Interviewer: The target is acyl carrier protein from Rothia: MSLDQLKELLASYLPQGSQDLDPFSSIFDAGLDSMGAFLLLDDLAAAGYQIEFTDFVAHPTLQFLREATA

The starting antibody Fv, numbered sequentially along each chain, is: VH: EVQLVESGGGLVQPGGSLKLSCAASGFNIRNLSVHWVRQASGKGLEWVGRIRSKILGYATAYAASMRGRLTISRDDSKNTAFLQMNSLKSDDTAMYYCVILLYPSGDQWGQGTLVTVSS VL: DIVMTQSPLSLSVTPGEPASISCRSSQSVKWPLGLELLEWYLQKPGQSPQPLIYLASKRASGVPDRFSGSGSGTDFTLKIIRVEAEDAGTYYCMQSVEDPNTFGQGTRLEIK

This is the structural model for those sequences.
Amino acid sequence: MSLDQLKELLASYLPQGSQDLDPFSSIFDAGLDSMGAFLLLDDLAAAGYQIEFTDFVAHPTLQFLREATA
Amino acid sequence: EVQLVESGGGLVQPGGSLKLSCAASGFNIRNLSVHWVRQASGKGLEWVGRIRSKILGYATAYAASMRGRLTISRDDSKNTAFLQMNSLKSDDTAMYYCVILLYPSGDQWGQGTLVTVSS
Amino acid sequence: DIVMTQSPLSLSVTPGEPASISCRSSQSVKWPLGLELLEWYLQKPGQSPQPLIYLASKRASGVPDRFSGSGSGTDFTLKIIRVEAEDAGTYYCMQSVEDPNTFGQGTRLEIK
Repeated sequence: MSLDQLKELLASYLPQGSQDLDPFSSIFDAGLDSMGAFLLLDDLAAAGYQIEFTDFVAHPTLQFLREATA
Repeated sequence: EVQLVESGGGLVQPGGSLKLSCAASGFNIRNLSVHWVRQASGKGLEWVGRIRSKILGYATAYAASMRGRLTISRDDSKNTAFLQMNSLKSDDTAMYYCVILLYPSGDQWGQGTLVTVSS
Repeated sequence: DIVMTQSPLSLSVTPGEPASISCRSSQSVKWPLGLELLEWYLQKPGQSPQPLIYLASKRASGVPDRFSGSGSGTDFTLKIIRVEAEDAGTYYCMQSVEDPNTFGQGTRLEIK
């Protein structure tokens, strides 16, 4: 998935949206909480991308998600 | 339907080798760690090792009792992981399971494959 | 290595009665975002282990709501409100916070 696709998916889980999200910064610092992380990974699983929750928590970046969904 | 299937178990003499396979179907293991867990008859569960995904460098870890005798590998194009076991001892006799810690939908276990190390 | 200690190691329960199984870790199993990397499994006779509880308190898919997990840090509990005959088997806790992942010794639940 592209960064734009991932940002679109993340927009509803972030208090200030995803437009200014740096690909290498922690998405948790942008306001994603544990519930949002669960929902995000459920959405990705529904799209065919199964990602370990603990791997995402350890690498909580758009760059990690882009690589995992390539 | 999500499924893991182990194969390659059997009878082997002490000092011998076996290669076990863990084939996944119904989901893609590309972004998942694959773990191996064993259970001797009538005993508890023992973690053996794991291999991480490609984006985490295929990093492996092994239980101390098994270090130097095991190699865990994967072929993501075949949706399959492997456990190469060398210098087998009688106390390696166990049912061997592959396990995916698939979150958030919970873990997935295979049915197991029996390894018997006996003269 | 983190040592996982379960108690009791066996119990026998009349159908409809509650059951409670303790799991204690020698070190914290805490993870970022307030997570607890503590799992519970049930192994029914002749079967592979099946997931019951993940992240200390969340029920795996298809697990009845009579099962609940609680606890934090080093002390965890699995509870069954009303034990049914199908609950018979051996229950294991496991930590996945560090390598090697380690299991409790197991708790055998028998139905009277």

Designer: All structures and binding changes here are computed predictions, not lab measurements.

Interviewer: What does heavy S33->R do?

Designer: Predicted binding is about the same, so the starting design stays the parent. Serine hydrogen-bonds to target E52 through both backbone and side chain. Arginine instead forms salt bridges with target E52 and D55, apparently an even trade.

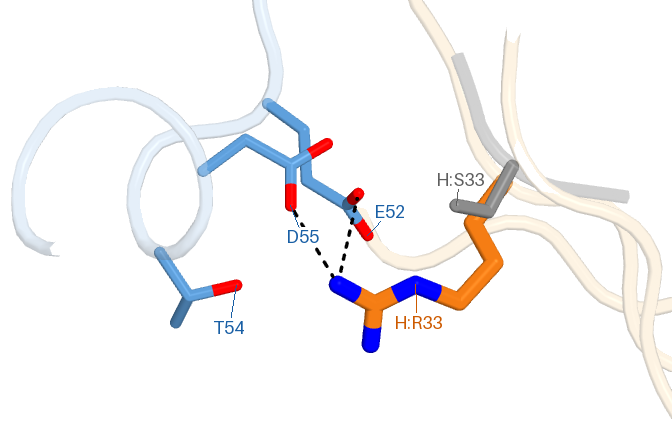
Heavy S33->R, with the old side chain in gray, the new one in orange, and target E52, T54 and D55 in blue. These views use one predicted model apiece and draw its polar contacts as dashes; a bond that most other predictions lack is treated as absent in the text.

Interviewer: And heavy L32->Q?

Designer: It scores far below the parent. This CDR-H1 leucine rests against target Q50, I51 and E52, and with glutamine no reliable complex is predicted. The position probably needs nonpolar packing, even beside polar residues.

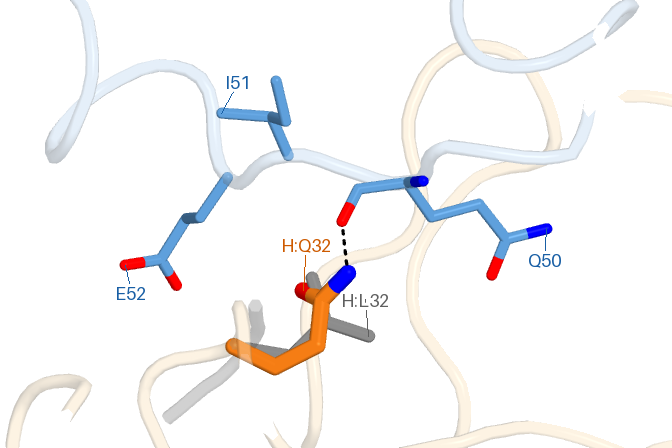
Heavy L32->Q beside target Q50, I51 and E52.

Interviewer: What about heavy L101->I, in CDR-H3?

Designer: Predicted binding is stronger, and this becomes the parent. Either side chain only grazes target E52, but heavy N31 gains a hydrogen bond to the backbone of target Q50, and light W31 now meets target T54. Branching closer to the backbone may help indirectly, by adjusting how the loops sit.

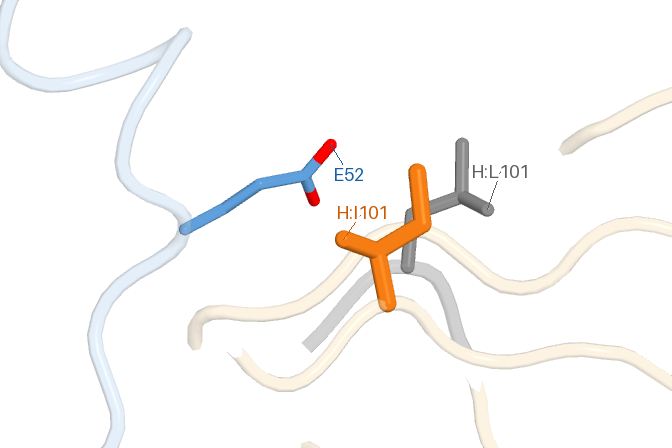
Heavy L101->I near target E52.

Interviewer: How does light W31->L fare?

Designer: It is predicted to bind much worse. The CDR-L1 tryptophan covers target T54 and V57, whereas leucine reaches only the valine. Light L35 picks up target S34, but that seems a poor substitute for the broad ring.

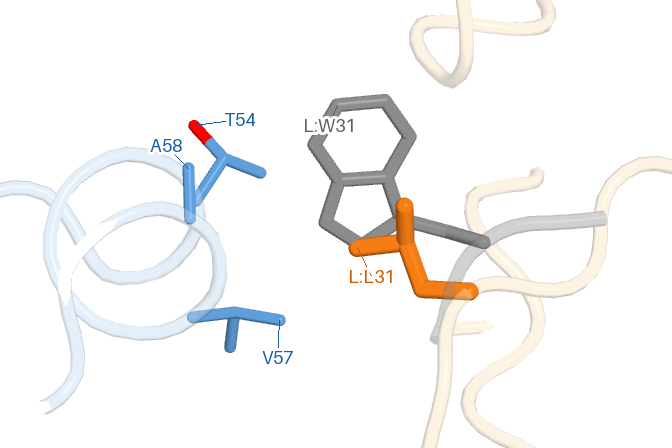
Light W31->L with target T54, V57 and A58.

Interviewer: What happens with heavy R30->Q + heavy S33->T?

Designer: The pair is expected to hurt. Arginine hydrogen-bonds to the backbone of target A68 and A70, while glutamine merely brushes the latter. Threonine keeps serine's bonds to target E52, so losing arginine is the likelier cause, though the trial doesn't separate them.

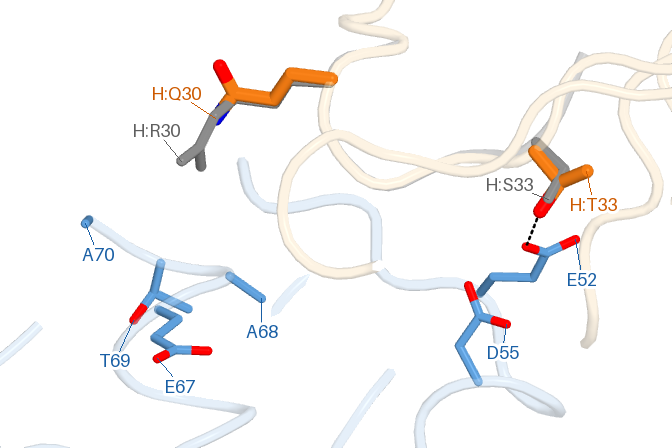
Heavy R30->Q + heavy S33->T with target E52, D55, A68 and A70.

Interviewer: And heavy I101->V + light L55->R?

Designer: Predicted binding is far weaker. Valine still skims target E52, and arginine, like leucine, lies against target F38. However, light Y54 and K58 lose that ring and light L33 loses target V57, although heavy Y103 gains a backbone hydrogen bond to target Q50. A charge may disturb this hydrophobic patch, but either edit could be responsible.

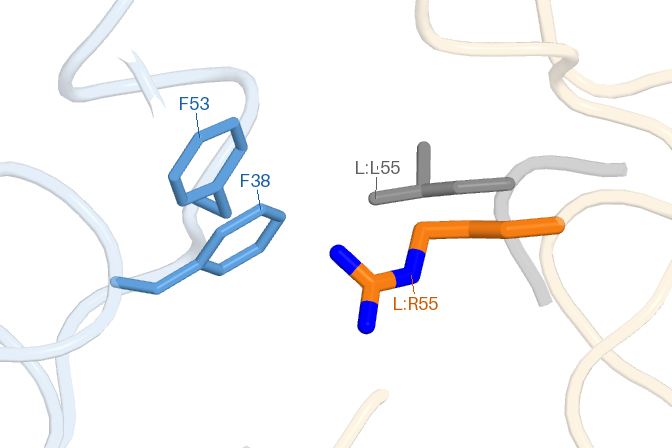
Light L55->R beside target F38 and F53.

Interviewer: What of heavy Y103->H + light L35->E?

Designer: Together they are predicted to destabilize the complex severely. In the parent, the tyrosine contacts target F38 and F53, and the leucine also meets target F53. The variant cannot be placed with confidence. More polar side chains plausibly suit these phenylalanines poorly, though each edit's share is unknown.

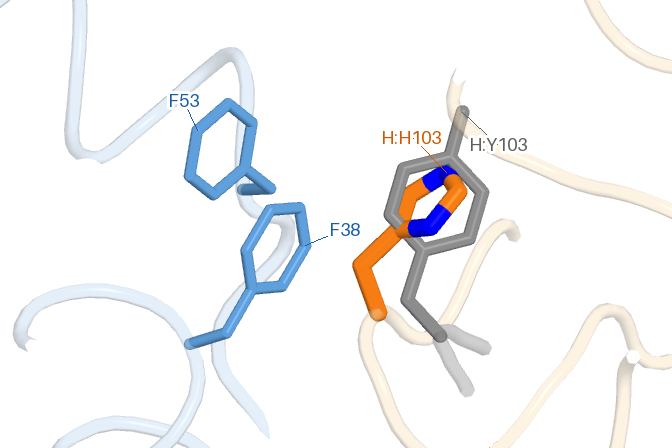
Heavy Y103->H with target F38 and F53.

Interviewer: How about heavy L102->N + light K30->I?

Designer: This scores above the parent, and both edits carry forward. Leucine hardly reaches target Q50, but asparagine hydrogen-bonds to the backbone of target I51 and F53 and rests on target E52. Heavy N31 adds a backbone-to-backbone bond with target E52, while heavy L32 loses target I51 and light K58 loses target F38. Neither residue at light 30 makes a lasting contact, so pairing an amide with the target's backbone is the likely benefit, although it isn't isolated.

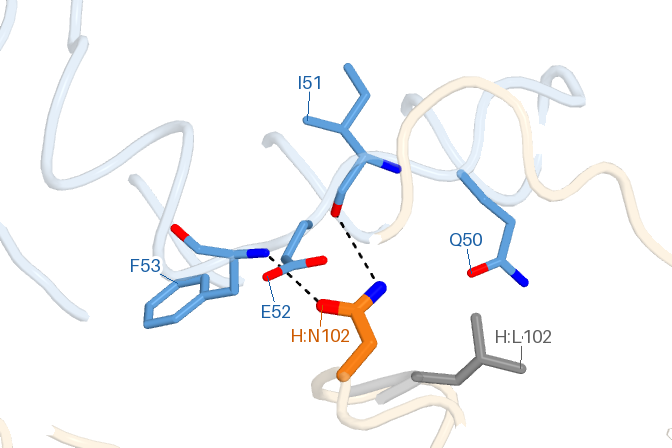
Heavy L102->N along target Q50, I51, E52 and F53.

Interviewer: What comes of heavy N31->D + heavy I55->H?

Designer: They are expected to hurt badly. Asparagine hydrogen-bonds to the backbone of target Q50 and A68, and the CDR-H2 isoleucine sits against target F64, E67 and A68. No dependable pose emerges for the variant. Aspartate's side chain cannot donate hydrogen bonds, and histidine is more polar than isoleucine, so both may contribute.

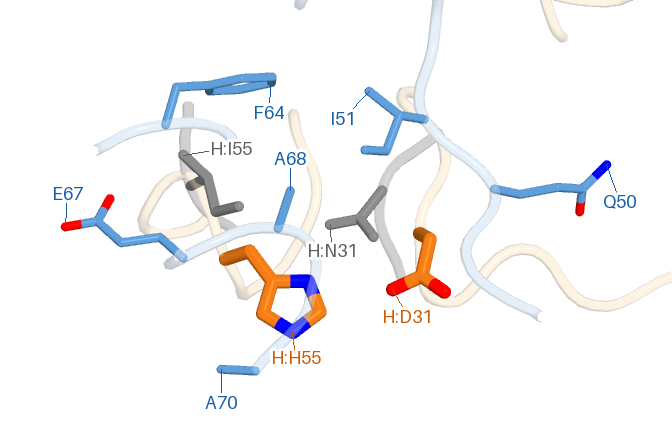
Heavy N31->D + heavy I55->H with target Q50, F64, E67 and A68.

Interviewer: And heavy L32->Q + heavy S105->G?

Designer: That design scores far below the parent. Glutamine swaps leucine's packing on target E52 for a hydrogen bond to the backbone of target Q50, and glycine gives up serine's faint contact with target Q50. Some contacts appear elsewhere, but heavy N31 loses its bonds to target Q50 and E52, and heavy N102 its bond to target F53. Since glutamine alone scores poorly in the earlier trial, it is the main suspect.

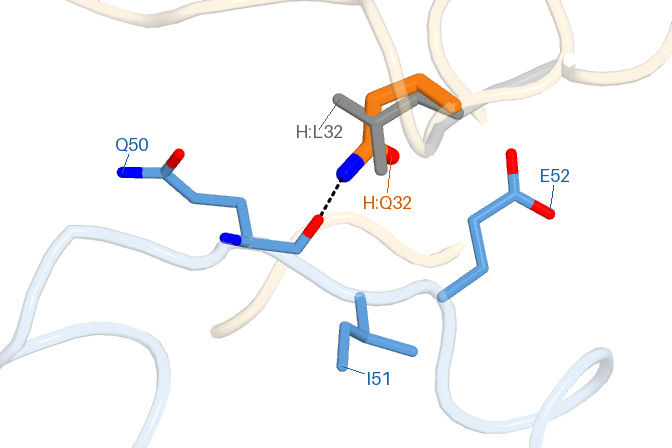
Heavy L32->Q near target Q50, I51 and E52.

Interviewer: What about heavy S53->M + heavy I55->M?

Designer: Predicted binding is much weaker. Heavy M53 lies against target D55 and F64, where serine only grazes the aspartate, and heavy M55 keeps isoleucine's partners. Light K58 regains target F38, but heavy L56 loses target D55 and heavy N31 its backbone bond with target E52. The longer side chains may shift the fit, though the contacts don't clearly explain so large a drop.

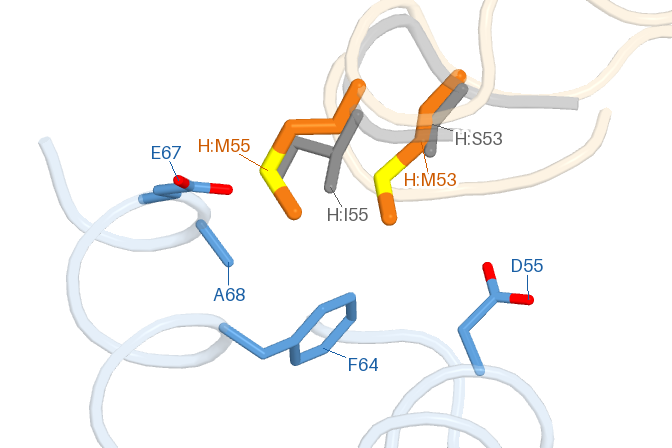
Heavy S53->M + heavy I55->M with target D55, F64, E67 and A68.

Interviewer: And heavy I55->Y by itself?

Designer: It is predicted to bind far worse. Isoleucine fits against target F64, E67 and A68, whereas tyrosine leaves the binding mode uncertain. This spot seems to prefer a compact, branched, nonpolar side chain, consistent with the histidine and methionine trials.

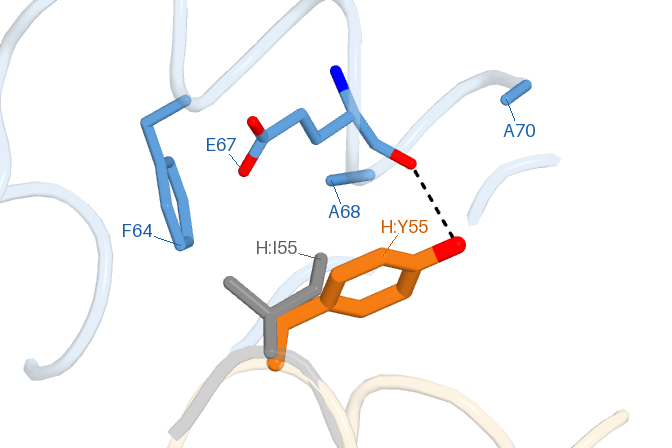
Heavy I55->Y beside target F64, E67, A68 and A70.

Interviewer: How does heavy N31->I do?

Designer: It is predicted to destabilize the complex greatly, and no trustworthy pose results. Isoleucine cannot reproduce asparagine's side-chain hydrogen bonds to the backbone of target Q50 and A68. As with aspartate, the missing donor is a plausible cause.

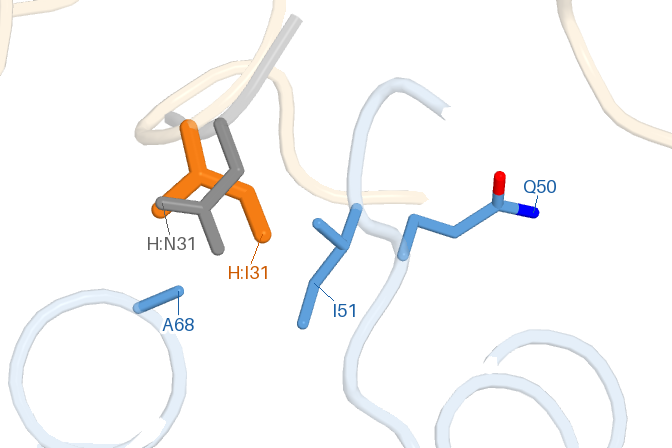
Heavy N31->I laid onto the parent's pose, with target Q50, I51 and A68.

Interviewer: What happens with heavy G106->N + light L55->V?

Designer: The pair is expected to help, and this becomes the parent. Asparagine reaches target Q50, where glycine has no stable contact. Valine settles against target F38, which leucine only brushes in the preceding parent. Heavy N28 gains a backbone hydrogen bond to target Q50, heavy N31 trades its bond with target E52 for packing on target I51, and light L35 gains target S34 as light L37 loses target T54. Closer packing at either edited site could explain the gain.

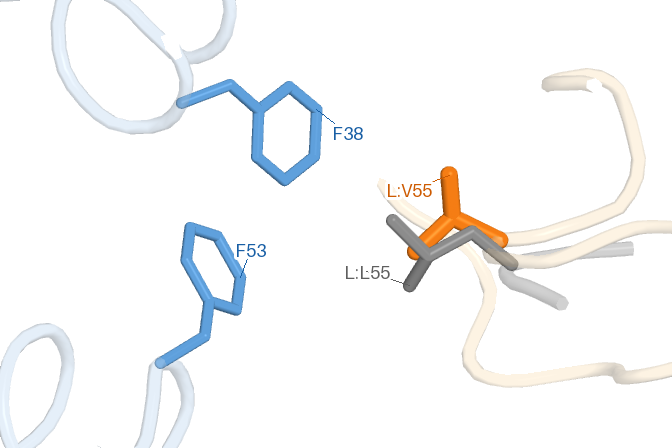
Light L55->V with target F38 and F53.

Interviewer: And light L33->M?

Designer: It scores below the parent. Leucine contacts target F28 and S34, while methionine contacts target F28 and D33. Light L37 regains target T54, but heavy P104 loses target D42. The branched leucine may fit this surface better than a flexible chain.

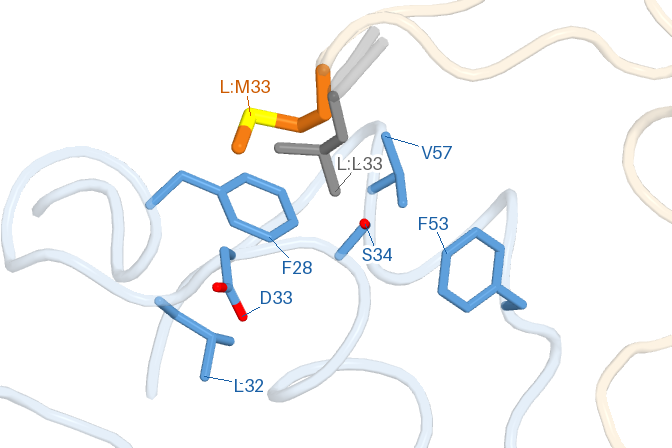
Light L33->M near target F28, D33 and S34.

Interviewer: Which design is best overall?

Designer: The one carrying heavy L101->I + heavy L102->N + heavy G106->N + light K30->I + light L55->V. It is predicted to bind far better than the start, with a confidently modelled interface. Its sequence is: VH: EVQLVESGGGLVQPGGSLKLSCAASGFNIRNLSVHWVRQASGKGLEWVGRIRSKILGYATAYAASMRGRLTISRDDSKNTAFLQMNSLKSDDTAMYYCVIINYPSNDQWGQGTLVTVSS VL: DIVMTQSPLSLSVTPGEPASISCRSSQSVIWPLGLELLEWYLQKPGQSPQPLIYVASKRASGVPDRFSGSGSGTDFTLKIIRVEAEDAGTYYCMQSVEDPNTFGQGTRLEIK

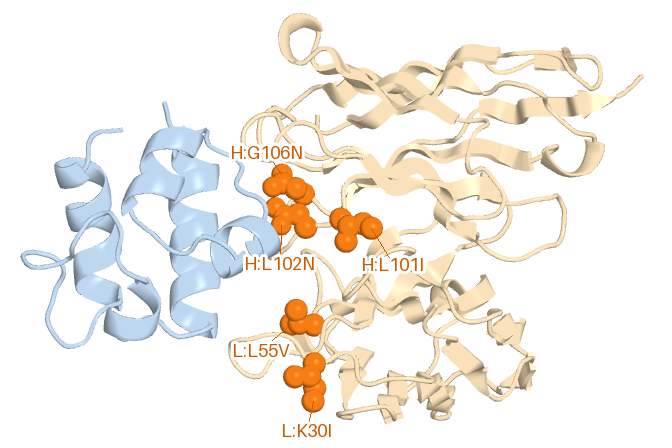
The whole final complex, with the target in pale blue, the binder in pale orange, and side chains that differ from the start as orange spheres.

Interviewer: So what does this target want from a binder?

Designer: The predictions favor hydrogen-bond donors facing its backbone: asparagine at heavy 31 for target Q50 and A68, asparagine at heavy 102 for target I51 and F53, and probably arginine at heavy 30 for target A68. They also favor leucine at heavy 32 beside target Q50 and E52, isoleucine at heavy 55 against target F64, and isoleucine at heavy 101 in support. Heavy 33 accepts serine or arginine opposite target E52.

Light W31 supplies a broad ring over target T54, and light L33 a branched side chain against target F28. On the evidence of paired edits, target F38 and F53 suit aromatic or aliphatic partners such as heavy Y103, light L35 and light V55, and target Q50 suits heavy N106. The predictions argue against adding charge at light 35 or 55, shrinking light 31, making heavy 32 polar, placing longer or bulkier residues at heavy 55, and removing the donors that hold the target's backbone.